The target, a lysozyme inhibitor LprI-like N-terminal domain-containing protein from Roseobacteraceae: MRLVCMFALLAATAPSWAAAQSFPCRSEATQMELTQCAYEDWQAADAELNRAWKIVKPKADRRGQGQGLLQAQRAWLQFRDATCDAERNQYEGGTIAPMIGFACLARVTRTRTQELWQYDY

The starting binder, a 121-residue nanobody: EVQLVESGGGLVQAGGFLRLSCELRGSSFLYTIPAWFRQAPGKEREFVAGMGYNAYYGEFVKGRFTISRDNAKSTVYLQMSSLKPEDTAIYFCARIATVTGIDDEDWADYWGRGTQVTVSS

Predicted complex (target, then binder):
């Protein structure tokens, strides 16, 4: 069974104040622009993760648990890359594939950020 | 297995010119954020440049060095110009997992063996 993930891109008729803040990845964008937008969304998710890391890791260090947390984070990085390669590969050969990969990276990264905040050090 | 293979180091006169290369083997280059760090004797390793979707530079070397990537060859380049004796160091290629942590060794999950750059006065 082939899953075709089509973004239903709607023409923006909203007032400029609504359209400007909602989605940098608007429907009128080219595939190249959508891919750049997905990369920028991953950059934002990555920045959120690094902010959490800079708070949580020192707490783990003070309890003598910092090396274990670092090992877990490095394993998660390998998982992130593998799982997002798997998602992207469903569209291999298509111009959408890089965008799918970056969108996956952003989503998985945001989930990991929530997990980091849940550690009680 | 991930391998990073550096080349292009050597001895050069002050004001001179070198191009370093780093080939990534055994991993998807598209998601890889290759970076250059350097370490002079008796000093801490410092970030030089990194190449994700965009180029990022350490404050000390911005303007004199240019980083670029060739995805078809899975290779990143560091074009070094206007070299100074202070640039003498072992230059290491690393794979960095995050964009906003590109200068943080905690995010480097593999390192090359390094290539010596020596700048004589």
């Amino acid at each position: 069974m082939r899953l075709v993930c089509m973004f239903a891109l709607l023409a923006a008729t909203a007032p400029s104040w609504a359209a400007a803040q909602s989605f940098p990845c608007r429907s009128e964008a080219t595939q190249m622009e959508l891919t750049q937008c997905a990369y920028e969304d991953w950059q934002a998710a990555d920045a959120e993760l690094n902010r959490a890391w800079k708070i949580v890791k020192p707490k783990a260090d003070r309890r003598g648990q910092g090396q274990g947390l670092l090992q877990a984070q490095r394993a998660w990085l390998q998982f992130r890359d593998a799982t997002c390669d798997a998602e992207r590969n469903q569209y291999e050969g298509g111009t959408i594939a890089p965008m799918i990969g970056f969108a996956c990276l952003a989503r998985v990264t945001r989930t990991r950020t929530q997990e980091l905040w849940q550690y009680d050090y | 297995e991930v391998q990073l293979v550096e080349s292009g180091g050597g001895l050069v006169q002050a004001g001179g010119f070198l191009r370093l290369s780093c080939e990534l083997r055994g991993s998807s280059f598209l998601y890889t954020i290759p970076a250059w760090f350097r370490q002079a004797p008796g000093k801490e390793r410092e970030f030089v440049a990194g190449m994700g979707y965009n180029a990022y530079y350490g404050e000390f070397v911005k303007g004199r060095f240019t980083i670029s990537r060739d995805n078809a060859k899975s290779t990143v380049y560091l074009q070094m110009s206007s070299l100074k004796p202070e640039d003498t160091a072992i230059y290491f290629c690393a794979r960095i997992a995050t964009v906003t942590g590109i200068d943080d060794e905690d995010w480097a999950d593999y390192w090359g063996r390094g290539t010596q750059v020596t700048v004589s006065s």

The site lay on the target's helices, mixing aromatic residues (Y39, W42, W53) with polar and charged ones (D46, N50, R80, D85, R88). All three of the nanobody's binding loops, CDR1 to CDR3, reached it. Numbering runs sequentially along each chain, not by an antibody scheme. Every structure and binding change here was predicted by computation, not observed.

Each variant was built on the best design so far, the template, and its mutations were carried forward only if it improved on that design.

The Y31→E + Y56→N variant brought no predicted gain or loss. In CDR1, Y31 had rested against the target's C84, D85, G101 and L105 and hydrogen-bonded to its R88, whereas glutamate only grazed target Y39. In CDR2, N56 lost the tyrosine's hydrogen bond to target Q43. The nanobody shifted and its F29 settled onto target C84, D85 and R88, perhaps compensating.

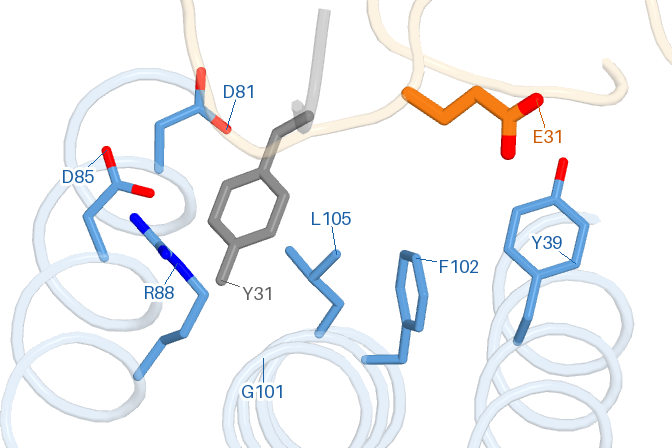
Y31→E near target Y39, D85 and R88, with the old side chain gray, the new one orange and target residues blue. In every panel, a dashed line is a polar contact in that particular model; only those that persist from model to model count as bonds in the text.

Benchmarked against the template, I33→V + Y53→F ranked about equally for predicted binding. Removing the hydroxyl from CDR2's Y53 cost a hydrogen bond to target Q36, but the ring still lay against that residue and target Y39. In CDR1, valine gave up only a faint contact with target W42.

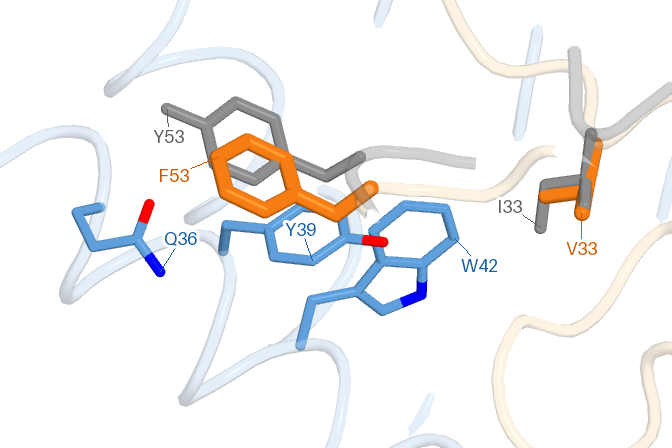
I33→V + Y53→F with target Q36, Y39 and W42.

The modelled interface after V99→W + G101→R was less stable. In CDR3, V99 had nestled against target W42 and Q43, its backbone bonded to target D46, while the binder's G101 skimmed target D46 and N50. The variant could not be placed reliably. Two bulky side chains may have crowded the loop, though neither can be blamed alone.

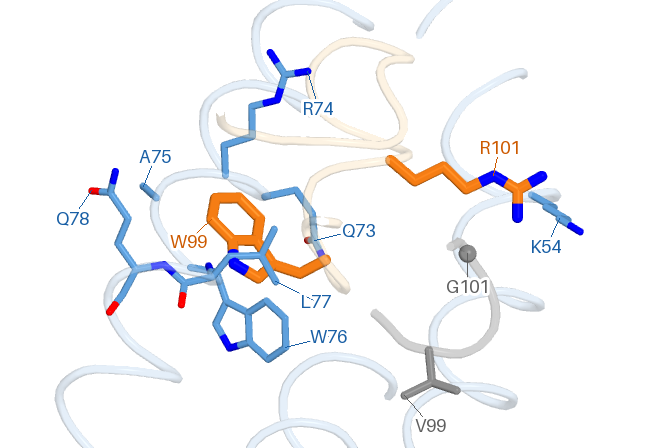
V99→W + G101→R laid onto the template's pose, with target Q73, R74, W76 and L77.

Our calculations indicated that Y53→L + G101→S was roughly neutral toward complex formation. Leucine kept the packing and backbone hydrogen bond with target Y39 but let go of target Q36. Serine bonded to target N50, and the binder's T98 gained hydrogen bonds to target D46 and N50. Gains in CDR3 may have offset losses in CDR2.

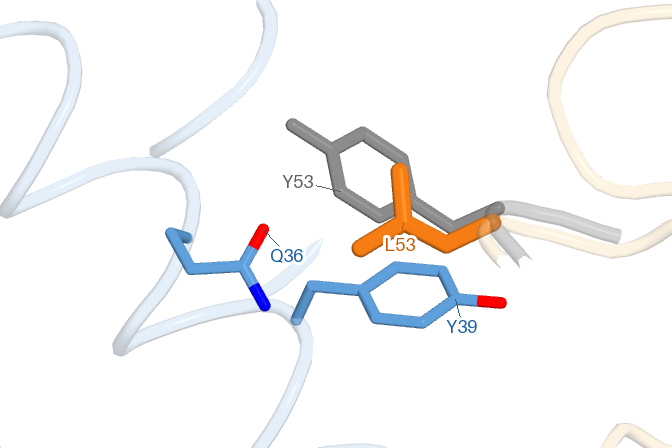
Y53→L with target Q36 and Y39.

With N54→M + T100→L, the modelled complex seemed more loosely bound. CDR2's N54 had hardly met the target, but CDR3's T100 had hydrogen-bonded to target D46 and N50 and leaned on target A47. No dependable pose emerged. Leucine's side chain cannot form hydrogen bonds, which makes it the likelier culprit, although it was not tested alone.

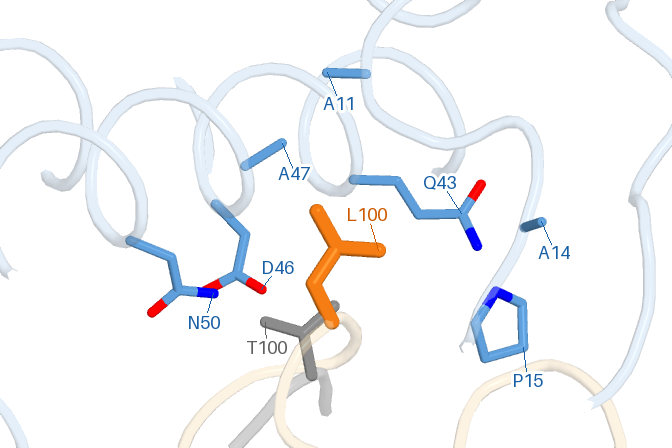
T100→L with target Q43, D46, A47 and N50.

The L30→I + G101→I variant was a draw for predicted binding. CDR1's position 30 brushed target R88 before and after. Isoleucine at 101 lay against target N50, so this CDR3 position apparently had room for a side chain, without obvious benefit.

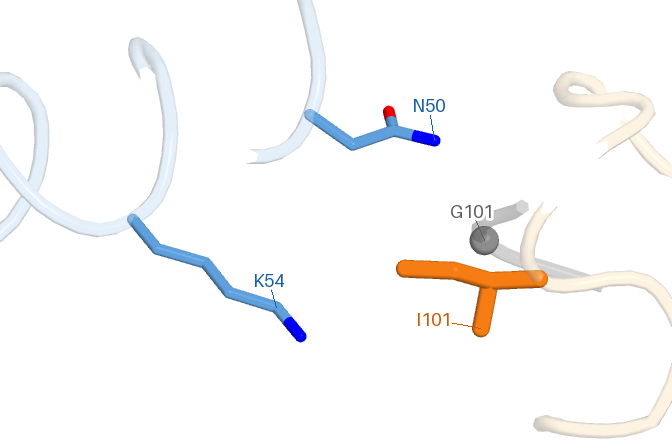
G101→I with target N50 and K54.

Compared with the template, T100→H + G101→L ranked lower for predicted binding. Its placement was too uncertain to show what became of T100's bonds to target D46 and N50. Since isoleucine had been tolerated at 101, suspicion fell on histidine, whose rigid ring may fit poorly where a small hydroxyl had sat.

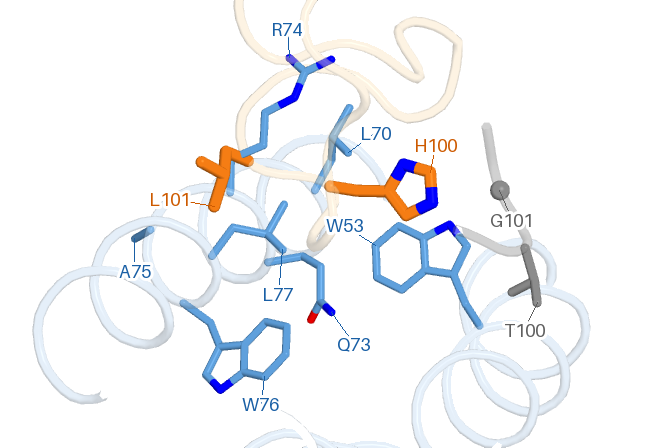
T100→H + G101→L laid onto the template's pose, with target W53, Q73, R74 and L77.

The computed interface after T100→N + D106→L was plausibly as stable as before. Asparagine preserved the hydrogen bonds to target D46 and the contact with target A47, trading the bond to the target's N50 for one to its Q43 backbone. A small polar amide thus seemed a fair substitute for threonine. Farther along CDR3, L106 lost a backbone bond to target R74.

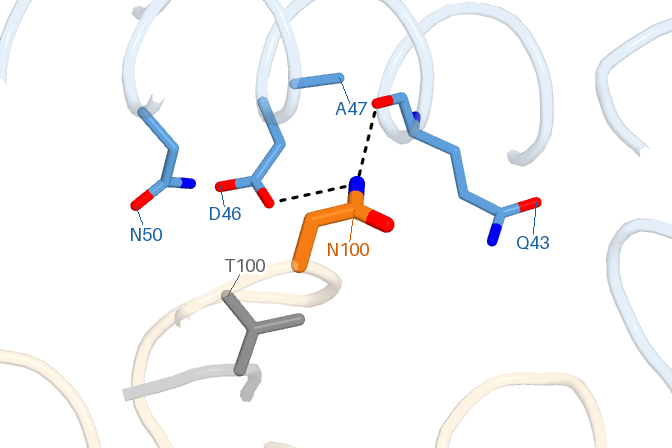
T100→N with target Q43, D46, A47 and N50.

By our calculations, Y56→T + W107→I neither favored nor disfavored complex formation. CDR3's W107 had lain against target W53, Q73 and L77 and bonded to target N50, and Y56 had bonded to target Q43. Neither replacement held a lasting contact. The nanobody shifted, losing bonds to the target's R80 and R88 while finding new contacts with its T35, Q36 and L77, which may have masked the loss of the large ring.

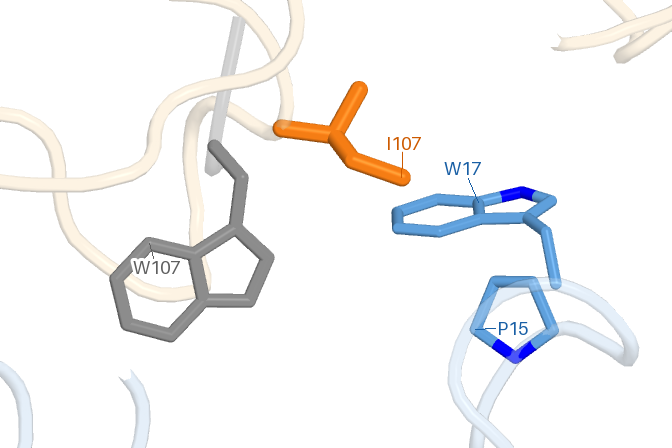
W107→I with target P15 and W17, the old binder laid onto the new pose.

With Y31→D + A108→L, the complex was predicted to be more loosely bound. The variant had no trustworthy pose. Aspartate might have been repelled by target D85, against which Y31 had rested, yet glutamate had been tolerated with a shift in pose. CDR3's A108 had only grazed target R74, and extra bulk there could also have been responsible.

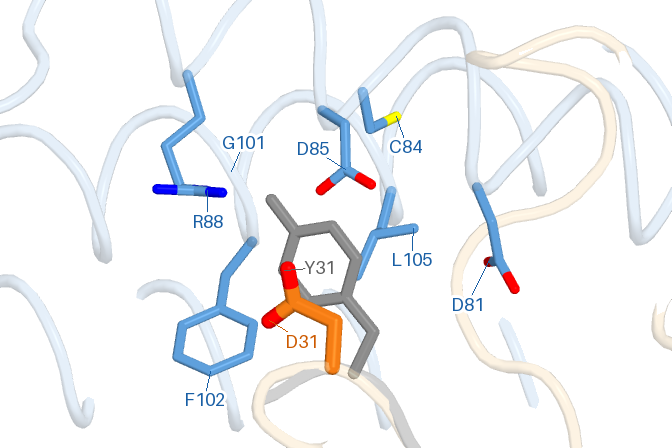
Y31→D laid onto the template's pose, with target D81, D85, R88 and F102.

The Y53→K + N54→L variant came out about even in predicted binding. Like leucine before it, lysine held on to target Y39 and released target Q36, while L54 made no lasting contact. Elsewhere, the binder's W107 picked up target L49, and its Y31 lost the bond to target R88.

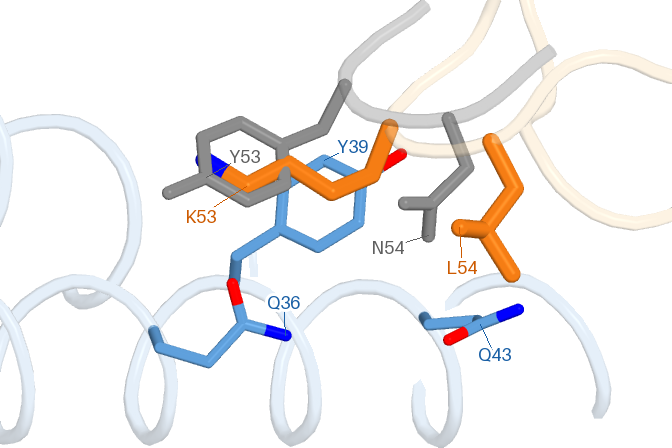
Y53→K + N54→L with target Q36, Y39 and Q43.

Set against the template, T98→S + V99→P ranked far higher for predicted binding and became the new template. In CDR3, T98 had only skimmed target D46 and N50, but serine hydrogen-bonded to both. Proline, which lacks a backbone NH, gave up valine's bond to target D46 and instead pressed against target W42, Q43 and D46.

The binder's T100 also gained contact with target Q43, its D106 bonded to target W53, and its W107 reached target L49, although its Y53 lost the backbone bond to target Y39. Proline may have stiffened the loop in a fitting shape while the slimmer serine brought its hydroxyl within reach, but the credit belongs to the pair.

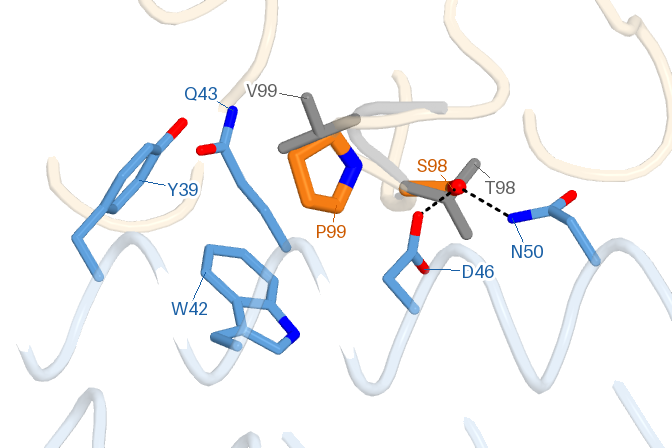
T98→S + V99→P with target W42, Q43, D46 and N50.

After S28→A + Y110→I, the modelled interface was about as stable as before. Both positions were peripheral: A28 in CDR1 brushed target D85 where serine had made no lasting contact, and I110 in CDR3 lost a glancing contact with target Q78.

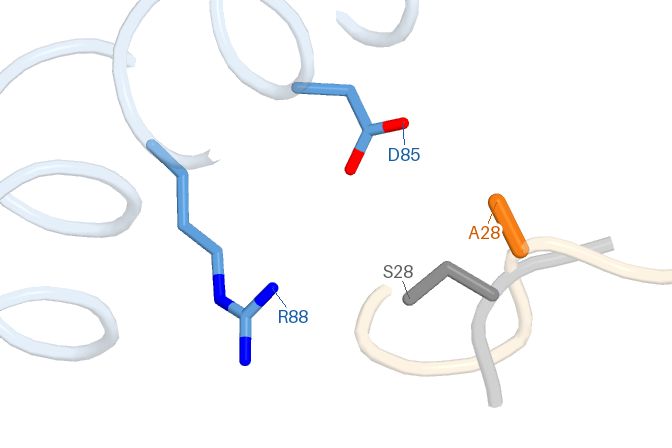
S28→A with target D85 and R88.

Our calculations indicated that S28→D + A97→G favored complex formation, and both mutations joined the template. D28 formed a salt bridge with target R88, despite lying near the like-charged target D85. In CDR3, glycine gave up alanine's contact with target L77 but kept the backbone bond to target R80, and the binder's Y110 gained a hydrogen bond to target Q78. The new charge pair is an appealing explanation, though glycine's flexibility could also have helped the loop settle.

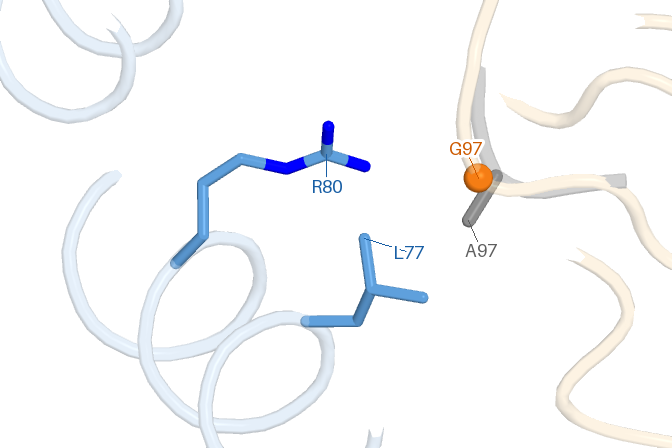
A97→G with target L77 and R80.

With G58→A + I96→V, the modelled complex seemed just as tightly bound. Neither position, in CDR2 and CDR3 respectively, engaged the target before or after. The binder's D109 no longer sat close to the like-charged target D81, with no evident reward.

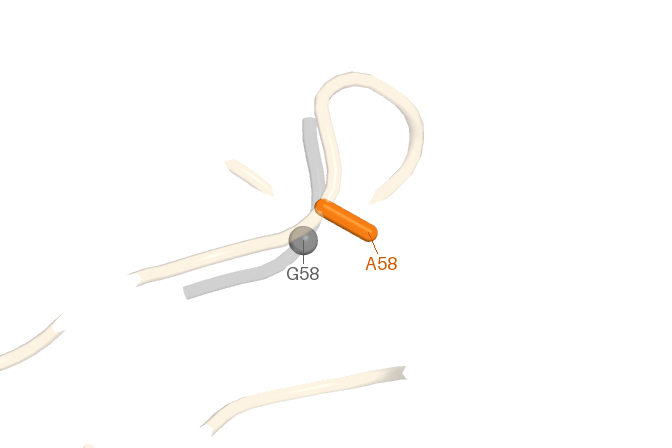
G58→A, with no target residue near enough to draw.

The G52→L + Y53→G variant was predicted to neither gain nor lose. Glycine erased Y53's contacts with target Q36 and Y39, L52 only brushed target Y39 and Q43, and the binder's T100 came away from Q43. Even losing the whole ring was tolerated, suggesting that this part of CDR2 carried little load.

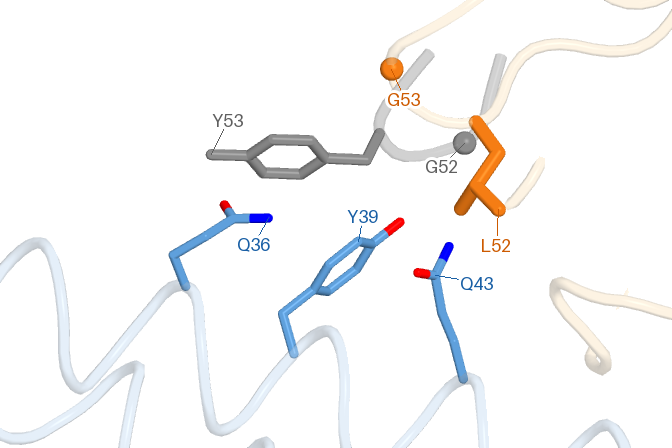
G52→L + Y53→G with target Q36, Y39 and Q43.

Next to the template, I33→L + Y53→F ranked about level for predicted binding. Leucine lost the contact that I33 by now made with target W42, and phenylalanine lay against the target's Y39 and Q43, leaving its Q36. In CDR3, P99 and T100 slipped off target Q43, and T100 touched target N50 without bonding to it. These contacts apparently allowed some give.

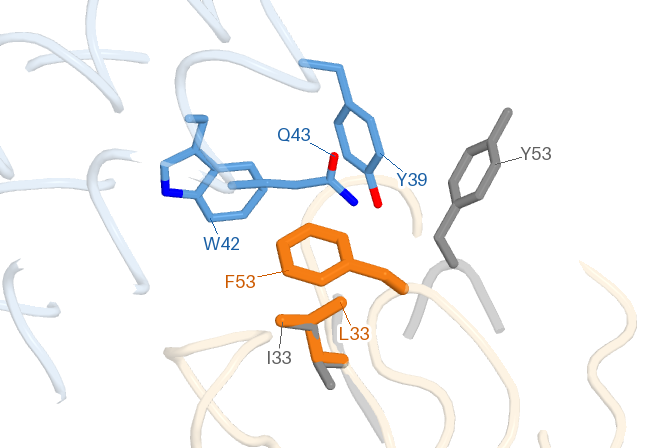
I33→L + Y53→F with target Y39, W42 and Q43, the old binder laid onto the new pose.

The predicted interface after Y31→G + T100→R was plausibly as stable as before. In this template Y31 rested on target R88 and F102, whereas glycine made a backbone bond to target R80. Arginine kept T100's packing and its backbone bond to target D46 but lost the side-chain hydrogen bonds. Salt bridges from the binder's D28 and R95 also disappeared, perhaps balanced by its F29 and L30 settling onto the target.

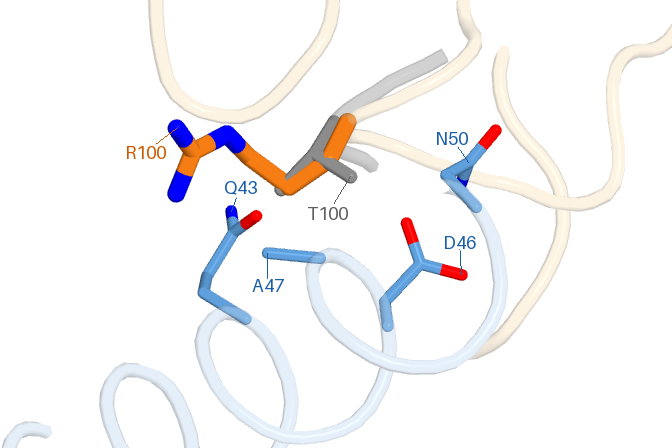
T100→R with target Q43, D46, A47 and N50.

The best design overall carried S28→D + A97→G + T98→S + V99→P. It was predicted to bind far better than the start, with moderate confidence in its interface.

Its sequence: EVQLVESGGGLVQAGGFLRLSCELRGSDFLYTIPAWFRQAPGKEREFVAGMGYNAYYGEFVKGRFTISRDNAKSTVYLQMSSLKPEDTAIYFCARIGSPTGIDDEDWADYWGRGTQVTVSS

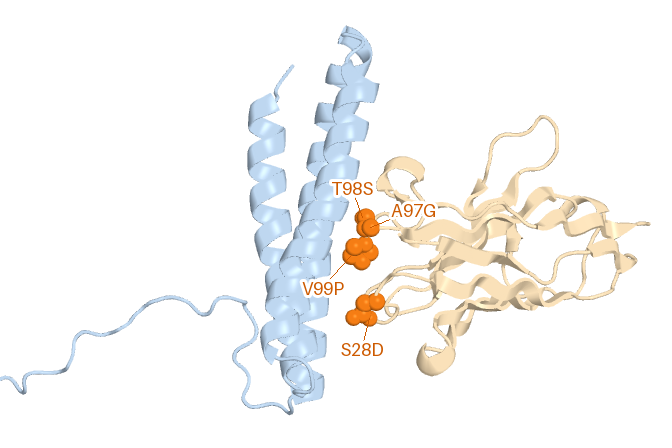
The whole final complex, target pale blue and binder pale orange, with side chains that differ from the start as orange spheres.

For this target, the predictions favored a CDR3 fitted closely to the helix bearing W42, Q43, D46 and N50. On the binder, that meant a small hydrogen-bonding serine at 98 paired with proline at 99, followed by a polar residue at 100, where threonine served and asparagine or arginine was tolerated. They also favored aspartate at 28, facing target R88, together with glycine at 97. The binder's W107 covered the patch around target W53 and L77, and its Y31 lay on target R88 and F102, although each could be replaced when other contacts rearranged. Position 53 in CDR2 accepted very different side chains.

The predictions disfavored tryptophan at 99 with arginine at 101, pairs placing leucine or histidine at 100, and aspartate at 31 with leucine at 108. Above all, they favored compact side chains from 97 to 100, with hydrogen-bonding groups turned toward the target's D46 and N50.